The starting design is an antibody Fv that sits against its target, a DUF3277 domain-containing protein from Pseudomonadota, almost entirely through its heavy-chain loops.

Target sequence: MELTHVIVPKTSIGGVTIGENISKVQARLSGRYKTENGAHSLTIENGLITAYHDADGIISALSCNADFKGNFENRLWPGMTVADVLKHSRQQVAWSGFVQIDQISGVGLSLPEECDDFDALTDHLDLDFVFNELWVYVF

Starting design: VH: QVQLVQSGAEVKKPGSSVKVSCKASGYNLMFTIISWVRQAPGQGLEWIGGIFFFVESANYNAKFQGRVTITVDKSTTTAYMELSSLRSEDTAVYFCARSPPGSKSQPLRVWGQGTTVTVSS VL: DIQMTQSPSSLSASVGDRVTITCKASQSISNKLAWYQQKPGKAPKFLIYAGSSRASGVPDRFSGSGSGTDFTLTISSLQPEDFATYFCQQTYTDLLTFGQGTKLEIK

Here is the predicted structure of the unmutated complex.
């Protein structure tokens, strides 16, 4: 099975889906993609996609890095700049360490550690700042 | 501005258990790893284990496997470490510390103030 | 497990001295090494990550170098507040390990 270029909030990145067991995901990807098990994660292609799972192996969160070619509705993708986020959204808020746009839950861009809140996205970040990670989660 | 606040000092008898809490203030713990590290008097730092708060997945140093349980309470943004079958050599200061999650481990960027646990008869 | 060995275990130095502390990993850890400073009765303070990158607010007299197995922490001109114990830590695996510490004392 090939990885896709689709991001679905609350659901999936690249066809890797929340609610799946990592053993089945890893078996499906074996031989085509490099995978690595961490204590809390299955890493695909050196972090292109990372699936985060509980002790039973059930996925509840996913991340992707800026090498991932997919997007959500041409509005969110890993590797966006602050300028890109402002162009593709009307409202930006800090939520749980992520930038959330337009009240869309279950997907967000990772904020730098020093940015725990903001009134405007540019309060602490320049327009050319790059968001290197995008997360999909069920909360 | 970001702080981890731990529960107070404990004096315990051998064979008993201790449960130390670590509460976040000033940020949300949801997408973070909380590690527990101890330091016996005059000694170095020893990693006990860690937990990814959101997925509630814990991993442990093999030395402590079977005696330690690390848990979270999402409603109170609090992590817990419980160590059972206490011995005098478990006397130490116990720290919680946070790191961001990822495909590789990350440095322990923020530390709690420490909780002194004394095990004596 | 990846073993981290620091040297020296302790050293004495004067204000203004240049000090070097080393950390050796039992296998290559790329640049995945952090340094911490700890004063008596306090939690460790995060200093250096990725072998050489300073944490926010850390003075530039602190520098880290190395990759693979051999790493150093250098303090270029000791200040009174630098007398503490220093720990290295590998961040290469999810099974975290620390060096045993280097105590830096005033001469």

Binder residues carry H: or L: for the heavy or light chain and are numbered sequentially along each; unprefixed residues belong to the target. In CDR-H1, H:F31 nestles among W95, F98, W135 and Y137. CDR-H2 covers H40, the stretch from Y52 to D54, and a patch around A61. CDR-H3 reaches the acidic E36 and E113, while L:D94 touches A39. All structures and binding outcomes here are computational estimates, and none has been measured.

## Round 1: H:104

Mutating K to G at position H:104 is predicted to diminish binding. The lysine forms a salt bridge with E36, whereas glycine makes no lasting contact. A new contact between L:D94 and G38 apparently cannot offset the lost charge pair or the added loop flexibility.

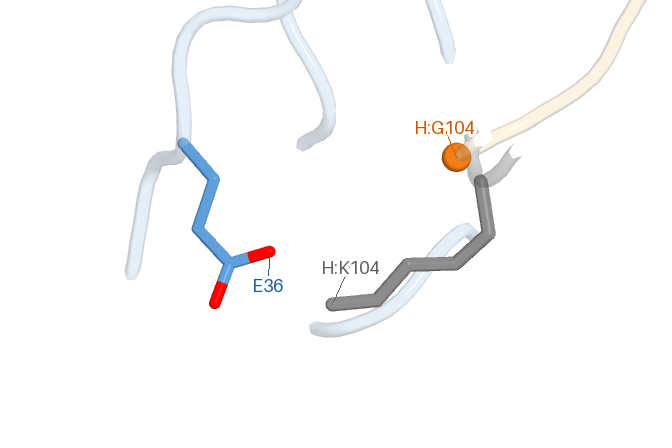
K to G at H:104 near E36, with the old side chain gray, the new one orange and target residues blue. Only one of the repeated predictions is pictured each time, with dashes for its possible hydrogen bonds; a bond that most other predictions lack is treated as absent in the text.

## Round 2: H:58

With A to L at position H:58, the design ranks lower than the parent sequence, the best design so far. Either residue only grazes H40, but H:S57 loses contact with D54 and H:N59 loses its hydrogen bond to H40. The extra bulk probably disturbs these neighbors.

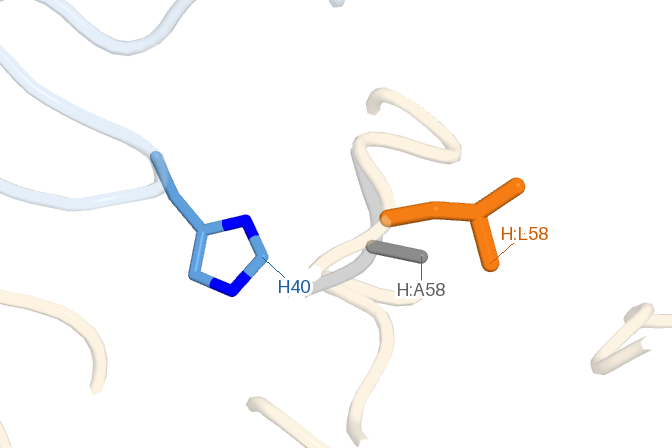
A to L at H:58, beside target H40.

## Round 3: H:101

The variant with P to M at position H:101 is predicted to bind more weakly. Methionine keeps proline's contact with W135 and adds Y52, which also gains hydrogen bonds from the CDR-H3 backbone. However, H:V55 trades Y52 for D54, and H:S103 leaves T43. Proline's rigidity may be worth more than the added contacts.

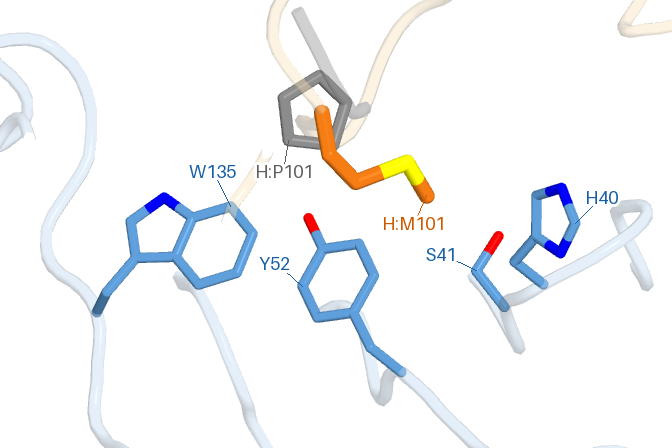
P to M at H:101, with H40, Y52 and W135.

## Round 4: H:30 and H:33

Together, M to Y at position H:30 and I to Y at position H:33 rank lower. H:Y33 rests against H40, which isoleucine hardly reaches, but H:Y30 gives up methionine's packing against F139 and merely brushes S96. L:D94 also stops packing against A39. These losses may outweigh the gain, though neither mutation is tested alone.

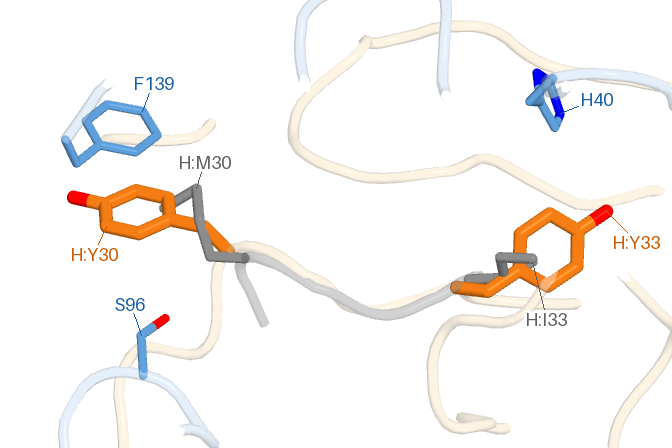
M to Y at H:30 and I to Y at H:33, with H40, S96 and F139.

## Round 5: H:31 and H:59

Combining F to Y at position H:31 with N to I at position H:59 is predicted to diminish binding sharply. In the parent sequence, H:F31 occupies the aromatic cluster and H:N59 hydrogen-bonds to H40. The variant cannot be placed reliably on the target, so a buried hydroxyl and a missing hydrogen bond are only possible explanations.

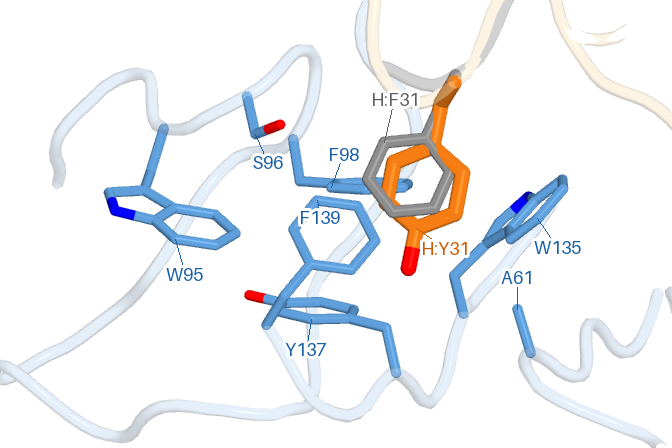
F to Y at H:31, among W95, F98, W135 and Y137.

## Round 6: H:52 and H:54

F to T at position H:52, paired with F to R at position H:54, ranks far lower. Originally, H:F52 lies against H40, Y52 and W135, and H:F54 against S60, A61, Y137 and F139. No trustworthy arrangement emerges for the variant, but a small polar residue and a charged one seem poor replacements on this ring-rich surface.

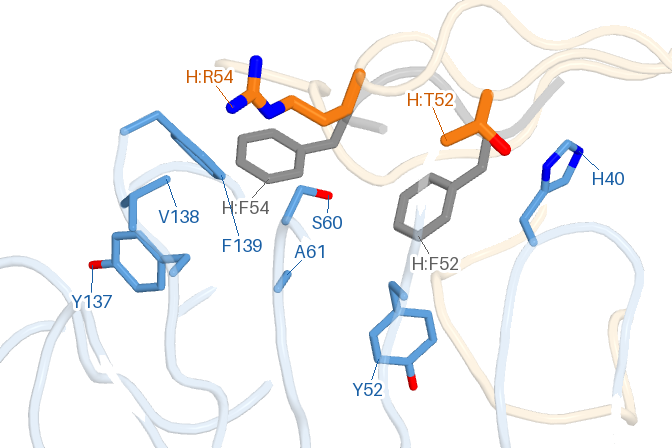
F to T at H:52 and F to R at H:54, with H40, Y52, A61, Y137 and F139.

## Round 7: H:100 and H:103

With P to R at position H:100 and S to Y at position H:103, the design is predicted to bind more tightly. Where proline has no stable contact, arginine hydrogen-bonds to the L111 backbone and lies along the acidic E113. Tyrosine keeps serine's contact with T43 and extends to N46 and G47. Either longer side chain could explain the gain, and both enter the parent sequence.

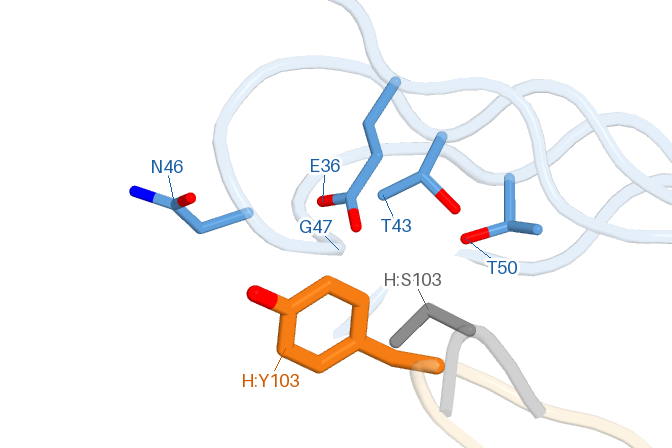
S to Y at H:103, with T43, N46 and G47.

## Round 8: H:109

Changing R to H at position H:109 leaves the ranking about level. Histidine still touches E113 but lacks arginine's salt bridge. That bridge may be dispensable because H:R98 and H:R100 already engage the same glutamate. The parent sequence keeps arginine.

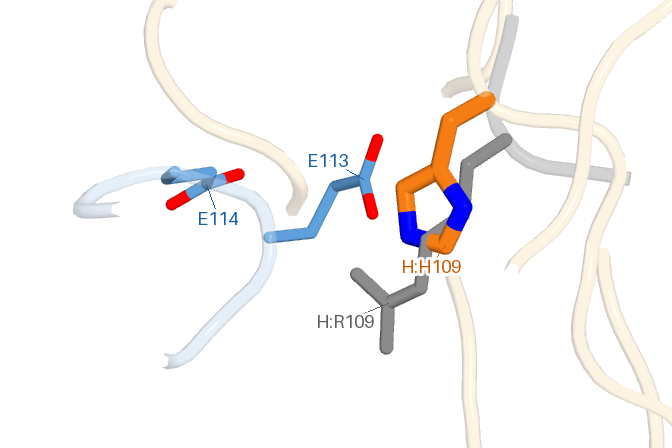
R to H at H:109, near E113 and E114.

## Round 9: H:52 and L:94

F to Y at position H:52 plus D to F at position L:94 gives a design predicted to bind much more weakly. H:Y52 retains H40 and Y52 but loses W135, while L:F94 abandons aspartate's packing and hydrogen bond with A39. The binder shifts on the target, shedding contacts with A61, D54 and E36. The damage seems to spread beyond the mutated sites and cannot be assigned to either alone.

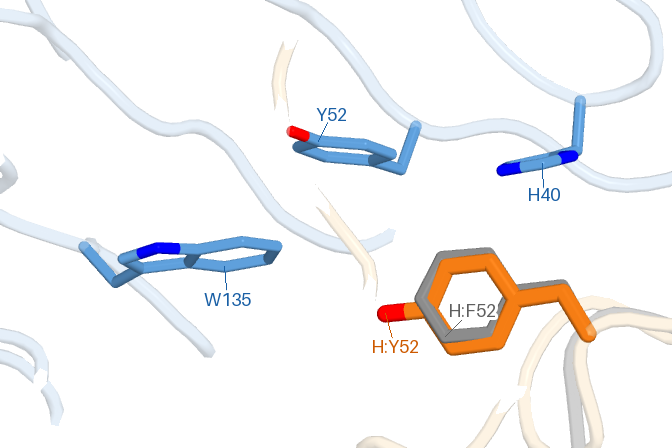
F to Y at H:52, with target H40, Y52 and W135.

## Round 10: H:57

S to N at position H:57 is predicted to boost binding. Serine's packing and side-chain hydrogen bond with H40 disappear, while the backbone bond to H40 and the contact with D54 remain. Asparagine adds hydrogen bonds to the backbone of H53 and D54, so its longer amide plausibly ties the loop to both target segments. It joins the parent sequence.

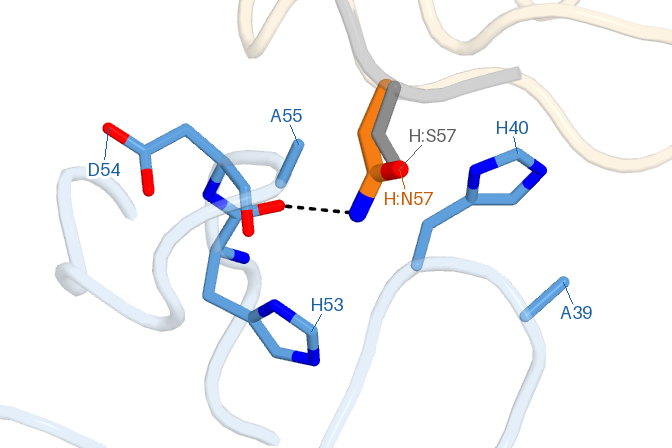
S to N at H:57, with target H40, H53 and D54.

## Round 11: H:31

After F to L at position H:31, predicted binding is essentially unchanged. Leucine holds F98 and W135 but no longer reaches W95 or Y137, suggesting that nonpolar packing matters more here than the ring itself. The mutation is not carried forward.

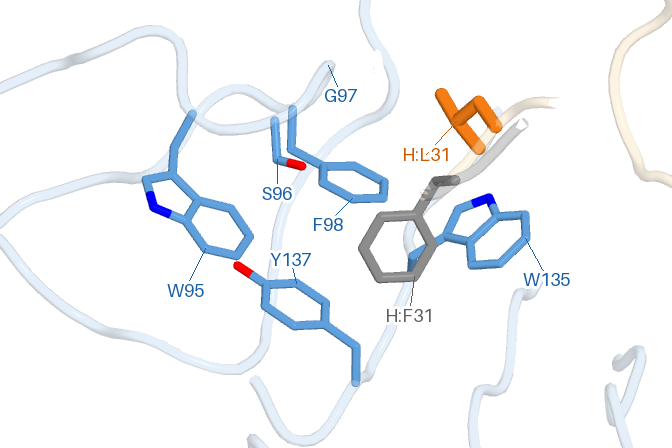
F to L at H:31, among W95, F98, W135 and Y137.

## Round 12: H:31 and L:94

The pairing of F to M at position H:31 and D to V at position L:94 ranks lower. Methionine keeps F98 and W135, exchanging W95 and Y137 for F139. Valine touches A39 but loses the hydrogen bond to its backbone. Leucine's tolerated losses at H:31 make that bond a suspect, although methionine's flexibility could also contribute.

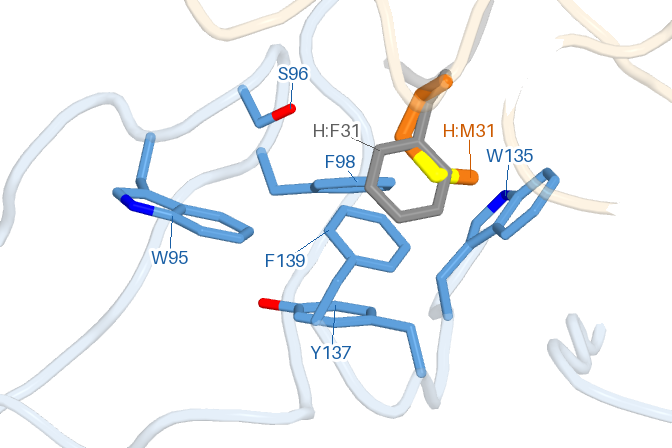
F to M at H:31, with W95, F98, W135, Y137 and F139.

## Round 13: H:55 and H:58

V to T at position H:55 with A to P at position H:58 ranks about the same. Threonine preserves valine's packing against Y52 and H53 and hydrogen-bonds to the H53 backbone; proline, like alanine, only skims H40. Contacts appear elsewhere with S96 and Y52, but H:N57 loses its hydrogen bond to D54. The gains and loss may cancel, and the parent sequence stands.

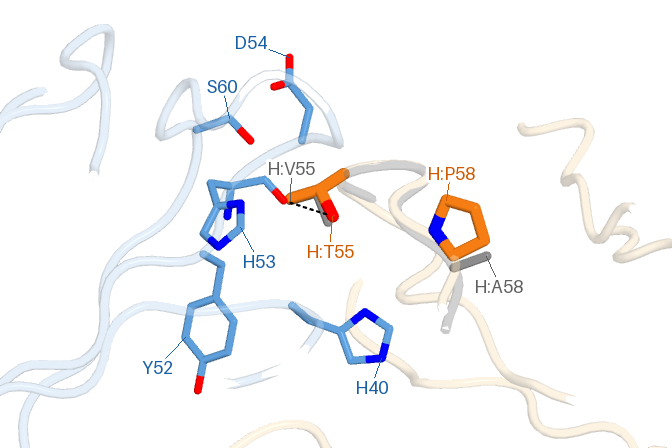
V to T at H:55 and A to P at H:58, with H40, Y52, H53 and D54.

## Round 14: H:52 and H:58

Introducing F to Y at position H:52 and A to Y at position H:58 is predicted to diminish binding. H:Y52 again loses W135, and H:F54 again leaves A61. H:Y58 scarcely meets H40, and the H:N59 hydrogen bond disappears, as it does with H:L58. These recurring losses suggest that both mutations may carry a cost.

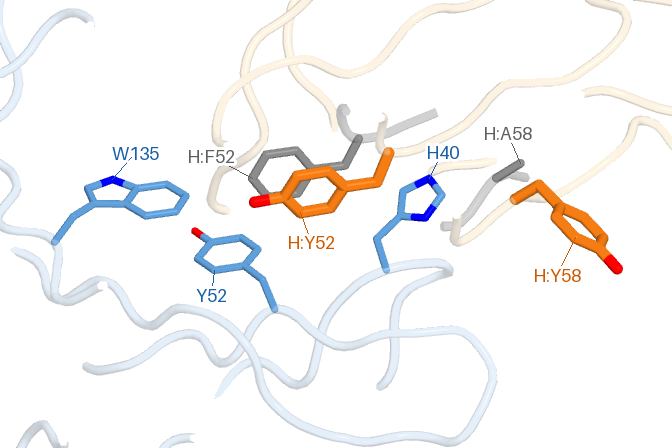
F to Y at H:52 and A to Y at H:58, with target H40, Y52 and W135.

## Round 15: H:50 and H:109

With G to P at position H:50 and R to Y at position H:109, the design ranks far lower. Proline presses against H40, which glycine hardly contacts, while H:N59 loses its hydrogen bond there and L:D94 its packing against A39. Tyrosine makes no lasting contact, forfeiting the salt bridges that arginine now forms with E113 and E114. Since histidine is tolerated at H:109, crowding near H40 may contribute, but the effects are not separated.

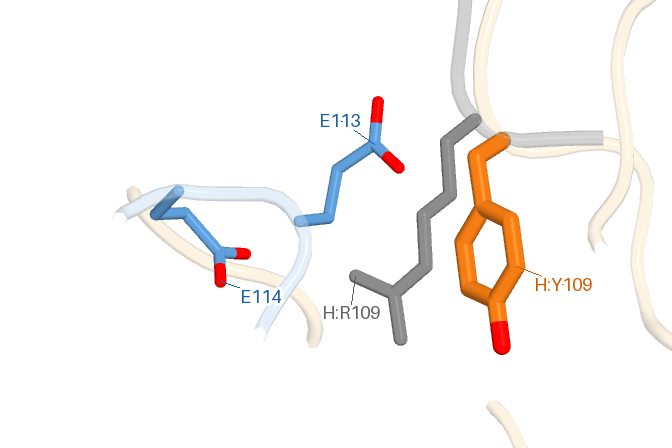
R to Y at H:109, near E113 and E114.

## What the predictions favor

The best design is the parent sequence from round 10, carrying P to R at H:100, S to Y at H:103 and S to N at H:57. It ranks far higher than the start, and its interface is predicted with confidence.

Final design: VH: QVQLVQSGAEVKKPGSSVKVSCKASGYNLMFTIISWVRQAPGQGLEWIGGIFFFVENANYNAKFQGRVTITVDKSTTTAYMELSSLRSEDTAVYFCARSRPGYKSQPLRVWGQGTTVTVSS VL: DIQMTQSPSSLSASVGDRVTITCKASQSISNKLAWYQQKPGKAPKFLIYAGSSRASGVPDRFSGSGSGTDFTLTISSLQPEDFATYFCQQTYTDLLTFGQGTKLEIK

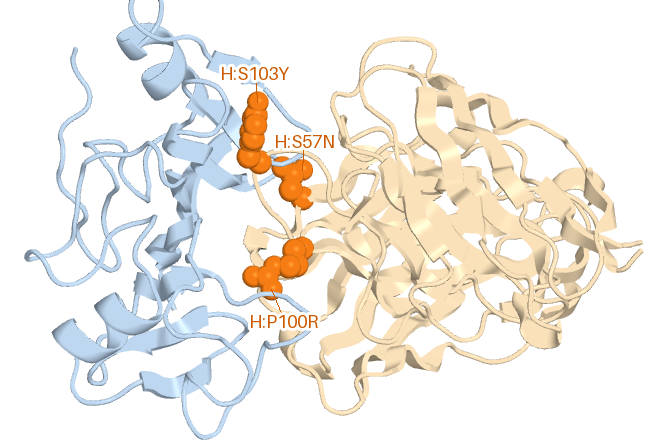
The final complex, with the target pale blue, the binder pale orange and the mutated side chains as orange spheres.

The predictions favor a nonpolar center against the target's aromatic residues: phenylalanine at H:52 and H:54, phenylalanine or leucine at H:31, and proline at H:101. Around it, they favor hydrogen-bonding side chains, with asparagine at H:57 and H:59 and aspartate at L:94, though only H:57 is tested alone.

In CDR-H3, H:R100 and H:Y103 are favored as a pair, with H:R98 beside E113 and either arginine or histidine at H:109. Lysine is preferred to glycine at H:104, although its salt bridge is absent from the final model.

The predictions argue against bulk at H:58 and, less certainly because the mutations come in pairs, against proline at H:50, tyrosine at H:31 or H:52, and polar replacements for the central phenylalanines. Above all, they favor extending the binder's reach while preserving its contacts around H40 and W135.